# Nanobody substitutions against a Marinobacterium DUF6455 protein

The target was a DUF6455 domain-containing protein from Marinobacterium, possibly a single domain of it.

Target sequence: MGIIRHIDDRLELMGLMLEATGADLARLSGQTLETEFRSAAYRCLGCRREAECERWLSQEHHEDPAPDFCPNSELMNRTRMT

Starting nanobody (both chains numbered sequentially, without an antibody scheme): QVQLQESGGGLVQAGGSLKLSCTASGLPDNILLMGWFRQIARKKREFVASIIIALDYTNYLDSVKGRFIISRDDAKNTLYLQMNSLKPEDTAVYYCAAAITFTGRPTPETYNYWGQGTQVTVSS

In silico complex, binder last:
Amino acid sequence: MGIIRHIDDRLELMGLMLEATGADLARLSGQTLETEFRSAAYRCLGCRREAECERWLSQEHHEDPAPDFCPNSELMNRTRMT
Amino acid sequence: QVQLQESGGGLVQAGGSLKLSCTASGLPDNILLMGWFRQIARKKREFVASIIIALDYTNYLDSVKGRFIISRDDAKNTLYLQMNSLKPEDTAVYYCAAAITFTGRPTPETYNYWGQGTQVTVSS
């Protein structure tokens, strides 16, 4: 598991944020999923707030709402597993 | 009904090449990741390579990076693994997998759908 270091750090943070917020992109499907996921990934790749993201993720979260600083907060909050 | 079917395995000498194929049918349209895992005898299933569908972004196990190439043909619903410069330690059963969950950490537990595996044997 720790042998593999393979994805841009910001996409790894995106995955961790989806987990921490309880967002479930599988609720989207087809072309909508492809478009939304691609847009979300590009927002993370252009994000300059990685340090804030890492600090937020270092705190304990149990499917908490996505923080306002995150460029994907609307998407995550819309797809949360309630 | 979801079906992943691997093919292209076999016996090859060290330094040789094989191309594995995984033909998918019945996959839901919310697949986010596809990938290859391998199981070496009496060991845990090991991540080999993955591709993020929407981005065509690929990831590799360090020991295969530069030797293996994952690719996909969307029109054929087929995932490929081109394996070059094969070594005896690459001997394993290779599995195709697909996930509806996105993670940057490639563990078997994140994958929802699995093929039955194809044997690759690399002789010295």
């Amino acid at each position: 598991m720790g042998i593999i270091r393979h994805i841009d750090d910001r996409l790894e943070l995106m995955g961790l944020m989806l987990e921490a917020t309880g967002a479930d992109l599988a609720r989207l499907s087809g072309q909508t999923l492809e478009t939304e996921f691609r847009s979300a990934a590009y927002r993370c790749l252009g994000c300059r707030r990685e340090a804030e993201c890492e600090r937020w993720l270092s705190q304990e979260h149990h499917e908490d709402p996505a923080p306002d600083f995150c460029p994907n907060s609307e998407l995550m909050n819309r797809t949360r597993m309630t | 009904q979801v079906q992943l079917q691997e093919s292209g395995g076999g016996l090859v000498q060290a330094g040789g090449s094989l191309k594995l194929s995984c033909t998918a049918s019945g996959l839901p349209d919310n697949i986010l990741l596809m990938g290859w895992f391998r199981q070496i005898a009496r060991k845990k299933r090991e991540f080999v390579a993955s591709i993020i569908i929407a981005l065509d972004y690929t990831n590799y196990l360090d020991s295969v990076k530069g030797r293996f190439i994952i690719s996909r043909d969307d029109a054929k619903n087929t995932l490929y693994l081109q394996m070059n410069s094969l070594k005896p330690e690459d001997t394993a059963v290779y599995y195709c997998a697909a996930a509806i969950t996105f993670t940057g950490r490639p563990t078997p537990e994140t994958y929802n759908y699995w093929g039955q595996g194809t044997q690759v044997t690399v002789s010295s």

All structures and outcomes here were computed rather than measured, with effects on binding judged from how the predicted complexes scored.

## The three CDR loops

The first mutant changed L to W at position 32 and Y to V at position 57. In the starting design, which served as the reference, L32 lay against target L33 and F37, while Y57 touched target I7 and L11 and hydrogen-bonded to the D8 backbone. The mutant scored far below the reference and yielded no reliable complex. Crowding at 32 or lost reach at 57 could have been responsible.

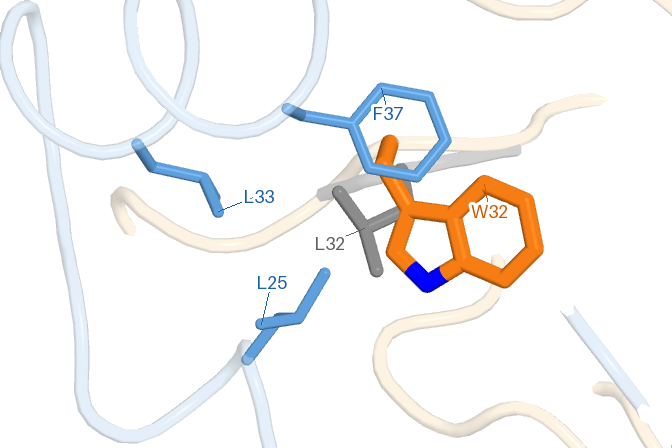
L to W at position 32, overlaid on the reference pose near target L33 and F37, with the old side chain gray, the new one orange and target residues blue. These views use one predicted model apiece and draw its polar contacts as dashes; the discussion ignores those that don't recur across predictions.

Next came N to D at position 30, T to I at 103 and N to K at 112. Only N30 had steady contacts, touching target A26 and S29 and hydrogen-bonding to the A26 backbone. The result fell far below the reference, with no dependable pose. Aspartate cannot donate the hydrogen bond that asparagine can, which may have contributed.

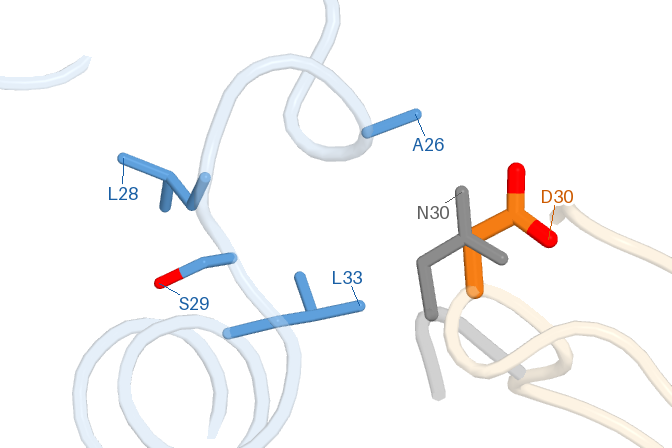
N to D at position 30, near target A26 and S29.

N to D at position 59 was paired with F to Y at 102. N59 had grazed target H6 and I7, and F102 sat among target I7, L11, M14, G15 and F37. This mutant scored about level with the reference. D59 rested against target H6 and I7, while Y102 kept most ring contacts and hydrogen-bonded to the target L11 backbone. Binder R105 switched its salt bridge from target E12 to E19. Retaining an aromatic ring probably preserved the fit.

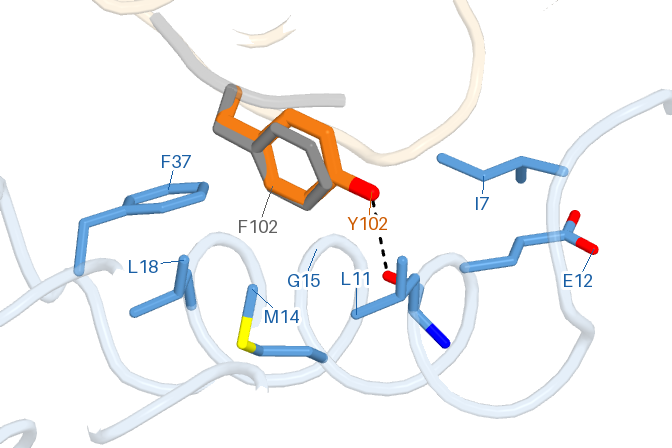
F to Y at position 102, among target I7, L11, M14, G15 and F37.

Another mutant carried N to F at position 30 and L to I at 55. N30 had bonded to target A26, and L55 had touched target R38, A41 and Y42. It scored below the reference. The binder shifted: F30 met target L33 instead, I55 lost target A41, and binder D29 lost its hydrogen bonds to target G30. Loosening of CDR1 plausibly outweighed new contacts from binder R105 to target L16 and E19.

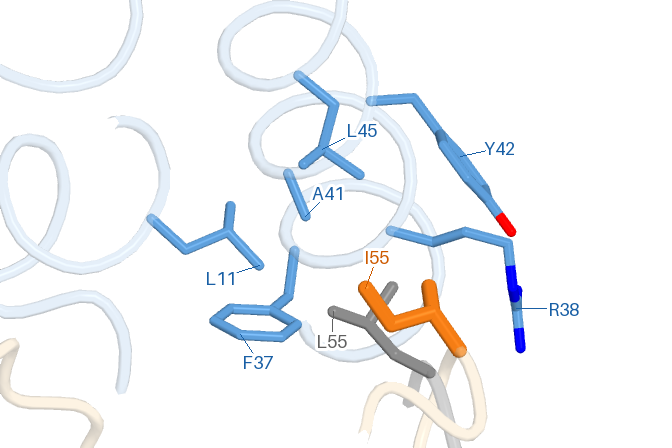
L to I at position 55, near target R38, A41 and Y42.

L to W at position 32 returned with Y to L at 57 and I to Y at 100. The old residues had touched target L33 and F37, target I7, D8 and L11, and target A26, respectively. The score was far below the reference, and no placement was trustworthy. Both W32 mutants had also removed Y57, so the two effects remained inseparable.

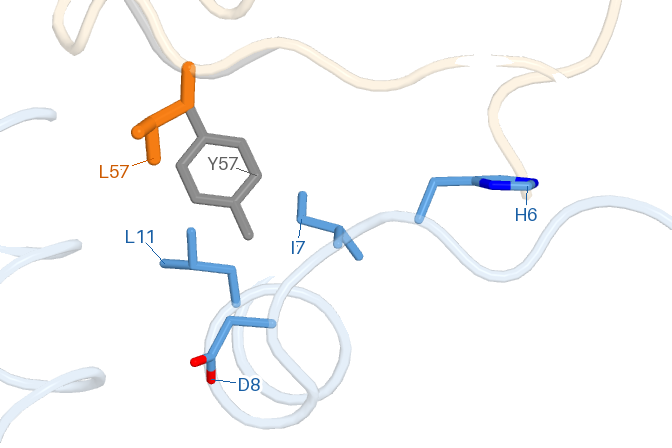
Y to L at position 57, overlaid on the reference pose near target I7, D8 and L11.

## Around the target's first helix

R to K at position 105 and P to L at 106 replaced a salt bridge partner of target E12 and a proline that brushed target I4. The score was essentially unchanged. K105 only skimmed target L16 and E19, and L106 made no lasting contact, suggesting that this salt bridge contributed little.

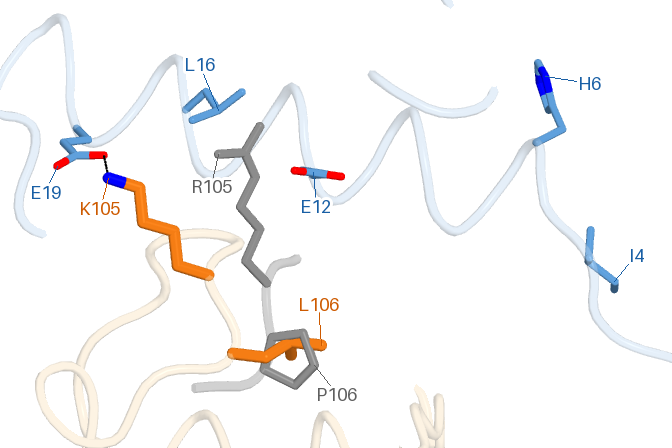
R to K at position 105 and P to L at 106, near target I4, E12, L16 and E19.

N to I at position 30, F to M at 102 and T to R at 107 followed. N30 had bonded to target A26, F102 had covered the patch around target M14, and T107 had no regular partner. This mutant landed far below the reference without a credible pose. Losing either the amide or the ring might account for that.

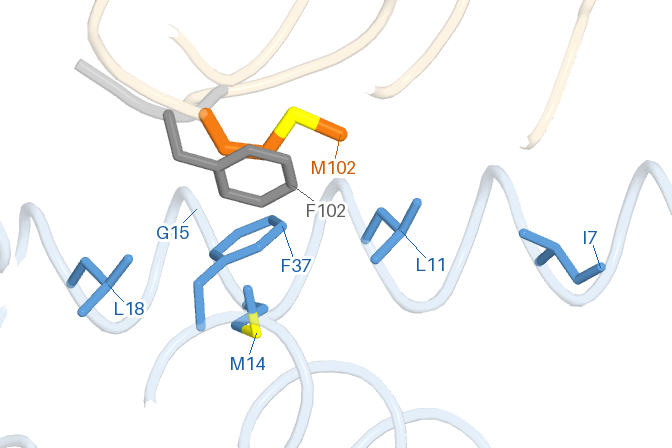
F to M at position 102, near target L11, M14 and F37.

Y to R at position 57 was tested alone, replacing the ring beside target I7, D8 and L11. It scored on a par with the reference. R57 touched target I7, hydrogen-bonded to the I4 backbone and formed a salt bridge with D8. These polar contacts apparently compensated for the ring.

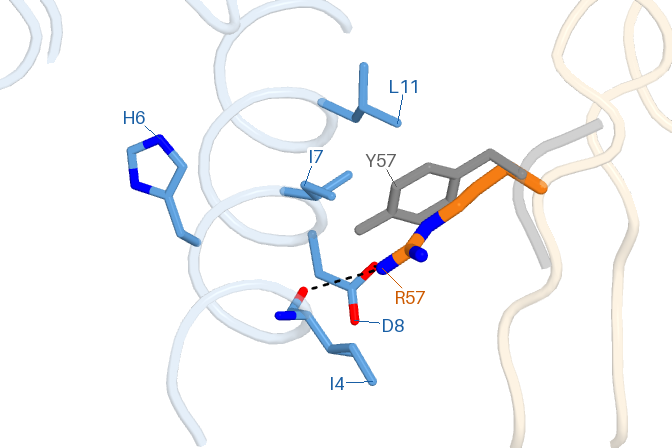
Y to R at position 57, near target I4, I7 and D8.

A to G at position 54 accompanied G to R at 104. A54 had touched target F37 and bonded through its backbone to target R38, while G104 grazed target I7. The pair scored below the reference, with an uncertain pose. Glycine may have loosened CDR2, or arginine may have lacked room.

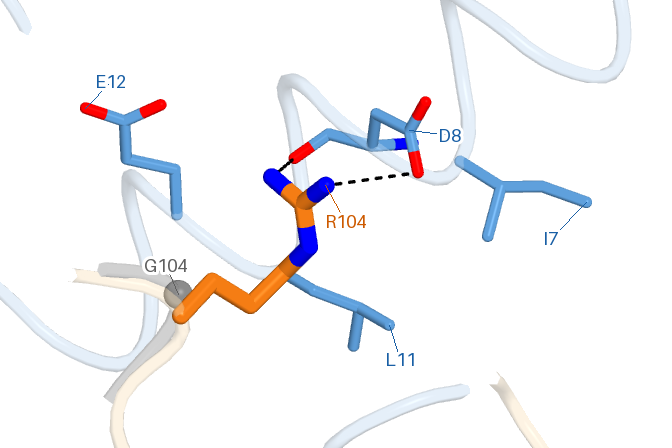
G to R at position 104, near target I7, D8 and L11.

The next mutant combined I to P at position 53, I to T at 100 and T to I at 103. Of these, only I100 had a stable contact, with target A26. It scored above the reference and replaced it, carrying all three substitutions forward. The binder settled differently, with I103 against target G15, F102 trading target I7 for L18, and Y57 bonding to the target D8 side chain. P53 and T100 held no contacts. Added nonpolar coverage may have helped, although I103 had also appeared in an earlier low-scoring mutant.

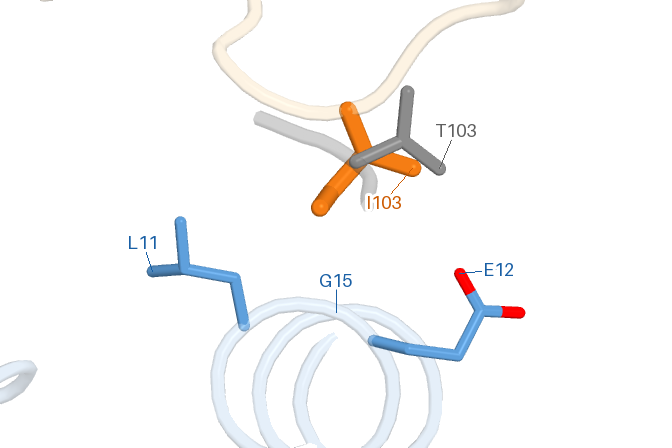
T to I at position 103, near target L11, E12 and G15.

N to Y at position 30 and Y to W at 57 enlarged residues that touched target A26 and target I7 and D8, respectively. The score dropped far below the new reference, and no convincing complex emerged. Extra bulk or loss of the tyrosine hydroxyl could explain it.

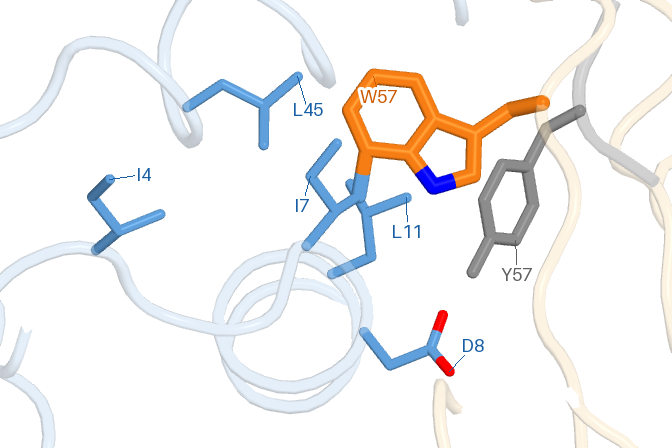
Y to W at position 57, near target I7, D8 and L11.

N to H at position 30, Y to L at 57 and F to L at 102 altered those same contacts, plus the ring against target L11, M14, G15, L18 and F37. This scored far below the reference, with no dependable placement. Removing two aromatic rings probably cost too much contact, though H30 could have contributed.

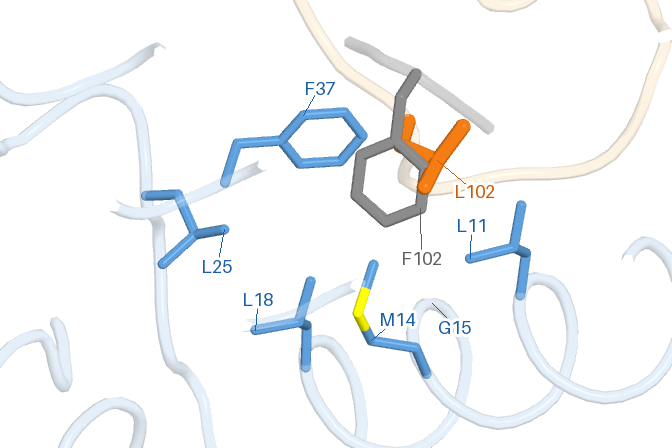
F to L at position 102, near target L11, M14, L18 and F37.

## The G30 loop and the F37 surface of the target

D to S at position 29 came with P to R at 106. D29 had touched target S29 and G30, sharing a backbone hydrogen bond with G30, while P106 had no consistent partner. The mutant scored above the reference and took its place. Binder S29 kept the backbone bond, R106 had no lasting contact, and binder R105 gained a salt bridge with target D8. A more positive binder may have suited the acidic first helix, but neither substitution was isolated.

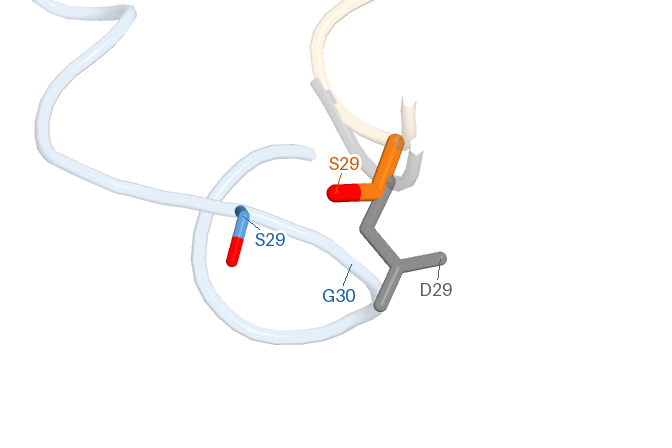
D to S at position 29, beside target S29 and G30.

L to Y at position 32 and I to T at 52 changed two residues touching target F37, with L32 also meeting target L33. Their score roughly matched the reference. Both new side chains kept those contacts, suggesting some latitude in size here.

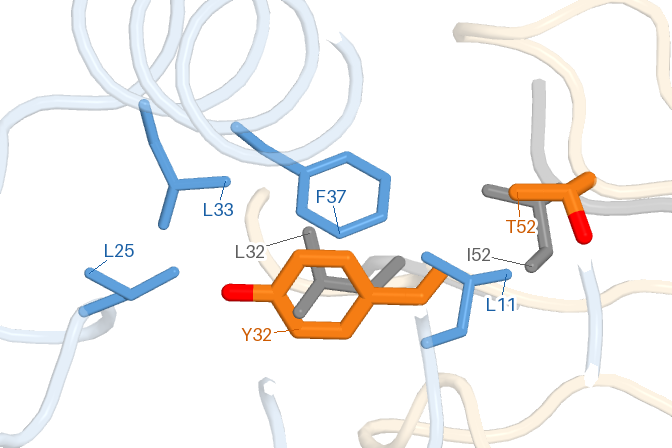
L to Y at position 32 and I to T at 52, near target L33 and F37.

Y to R at position 57 was then combined with T to K at 100 and I to T at 103. Y57 had touched target I4, I7, D8 and L11, T100 had no steady partner, and I103 now met target L11 and E12. The score stayed near the reference. R57 again paired with target D8 and bonded to the I4 backbone, while K100 and T103 made only glancing contacts. Isoleucine at 103 thus seemed dispensable in this combination.

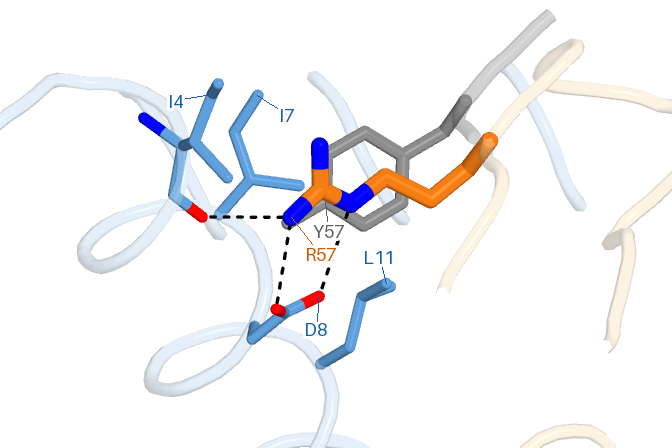
Y to R at position 57, near target I4, I7, D8 and L11.

S to T at position 29, N to I at 59 and F to V at 102 came next. Binder S29 had bonded to target G30, N59 had brushed target I4 and D8, and F102 had spanned the hydrophobic patch around target M14. This mutant came in below the reference. T29 lost the backbone bond, I59 only grazed target D8, and V102 retained just target L11 and F37. These losses likely outweighed gains elsewhere, including a salt bridge from binder R72 to target E34.

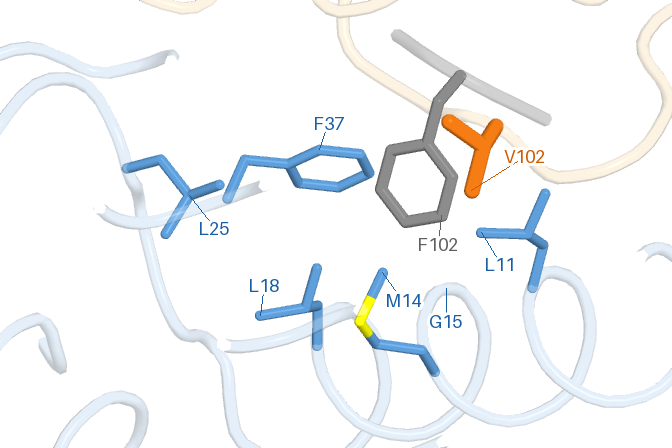
F to V at position 102, near target L11, M14, L18 and F37.

A to Y at position 54 was made alone, where alanine had touched target F37 and bonded through its backbone to R38. It scored above the reference and became the new one. Y54 kept both interactions and also reached target L33 and E34. The ring probably covered helix surface that a methyl group had left exposed.

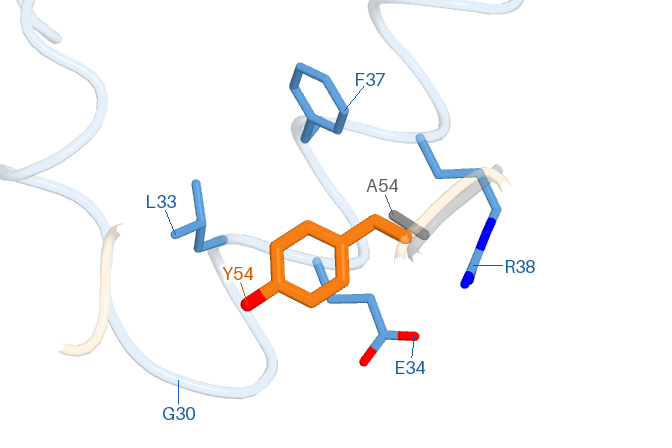
A to Y at position 54, near target L33, E34, F37 and R38.

L to I at position 32 and Y to R at 54 replaced a contact with target L33 and the newly added ring. The pair scored far below the reference and gave no reliable pose. Arginine may have fitted poorly near target F37 and R38, or isoleucine's branching may have disturbed CDR1.

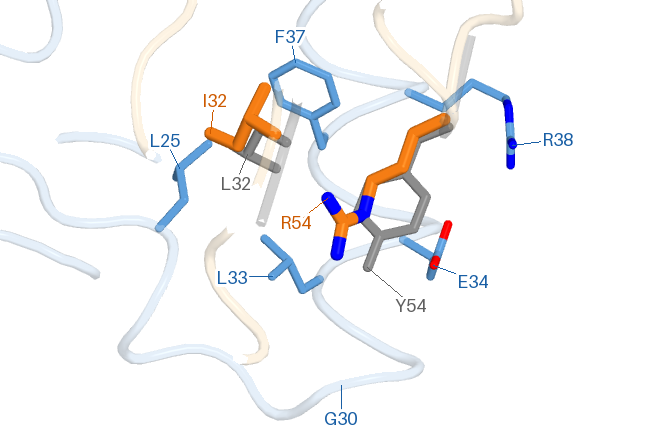
Y to R at position 54 and L to I at 32, near target L33, F37 and R38.

Y to D at position 54 and L to K at 55 removed that ring and a leucine touching target L11, F37, R38 and A41. The outcome was far below the reference, without a credible complex. Placing charges against this largely nonpolar surface was a likely cause.

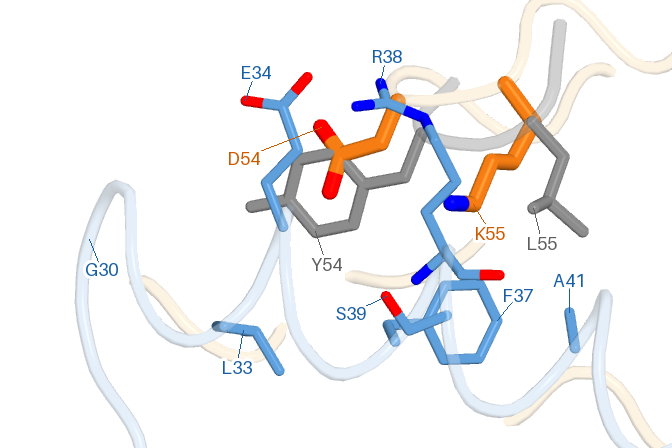
L to K at position 55 and Y to D at 54, overlaid on the reference pose near target E34, F37, R38 and A41.

## The interface as a whole

The best design carried S29, P53, Y54, T100, I103 and R106. It scored far above the start, and its predicted interface was moderately confident.

Final nanobody: QVQLQESGGGLVQAGGSLKLSCTASGLPSNILLMGWFRQIARKKREFVASIIPYLDYTNYLDSVKGRFIISRDDAKNTLYLQMNSLKPEDTAVYYCAAATTFIGRRTPETYNYWGQGTQVTVSS

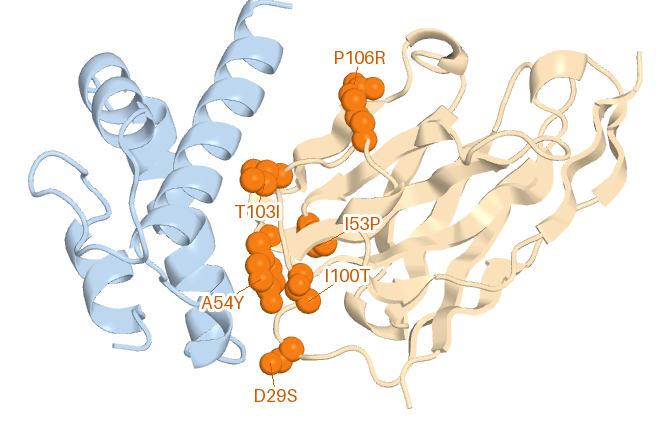
The final complex, with the target pale blue, the binder pale orange and side chains differing from the start as orange spheres.

The predictions favored aromatic coverage of the target's hydrophobic helix faces. Binder position 102 suited F or Y against target L11, M14, G15 and F37. Tyrosine at 54, the only improvement isolated to one substitution, covered target L33, E34 and F37, with binder L32, I52 and L55 contacting the same helix. Position 57 suited Y or R, long side chains able to bond to target D8 and the I4 backbone. Binder N30, beside target A26, was best left alone, whereas the salt bridge from binder R105 looked optional.

The predictions disfavored mutants that replaced N30, removed the ring at 102, put V, L or W at 57, put W or I at 32, or placed charges at 54 and 55. Each of those substitutions came with others, so they remained cautions rather than established individual effects.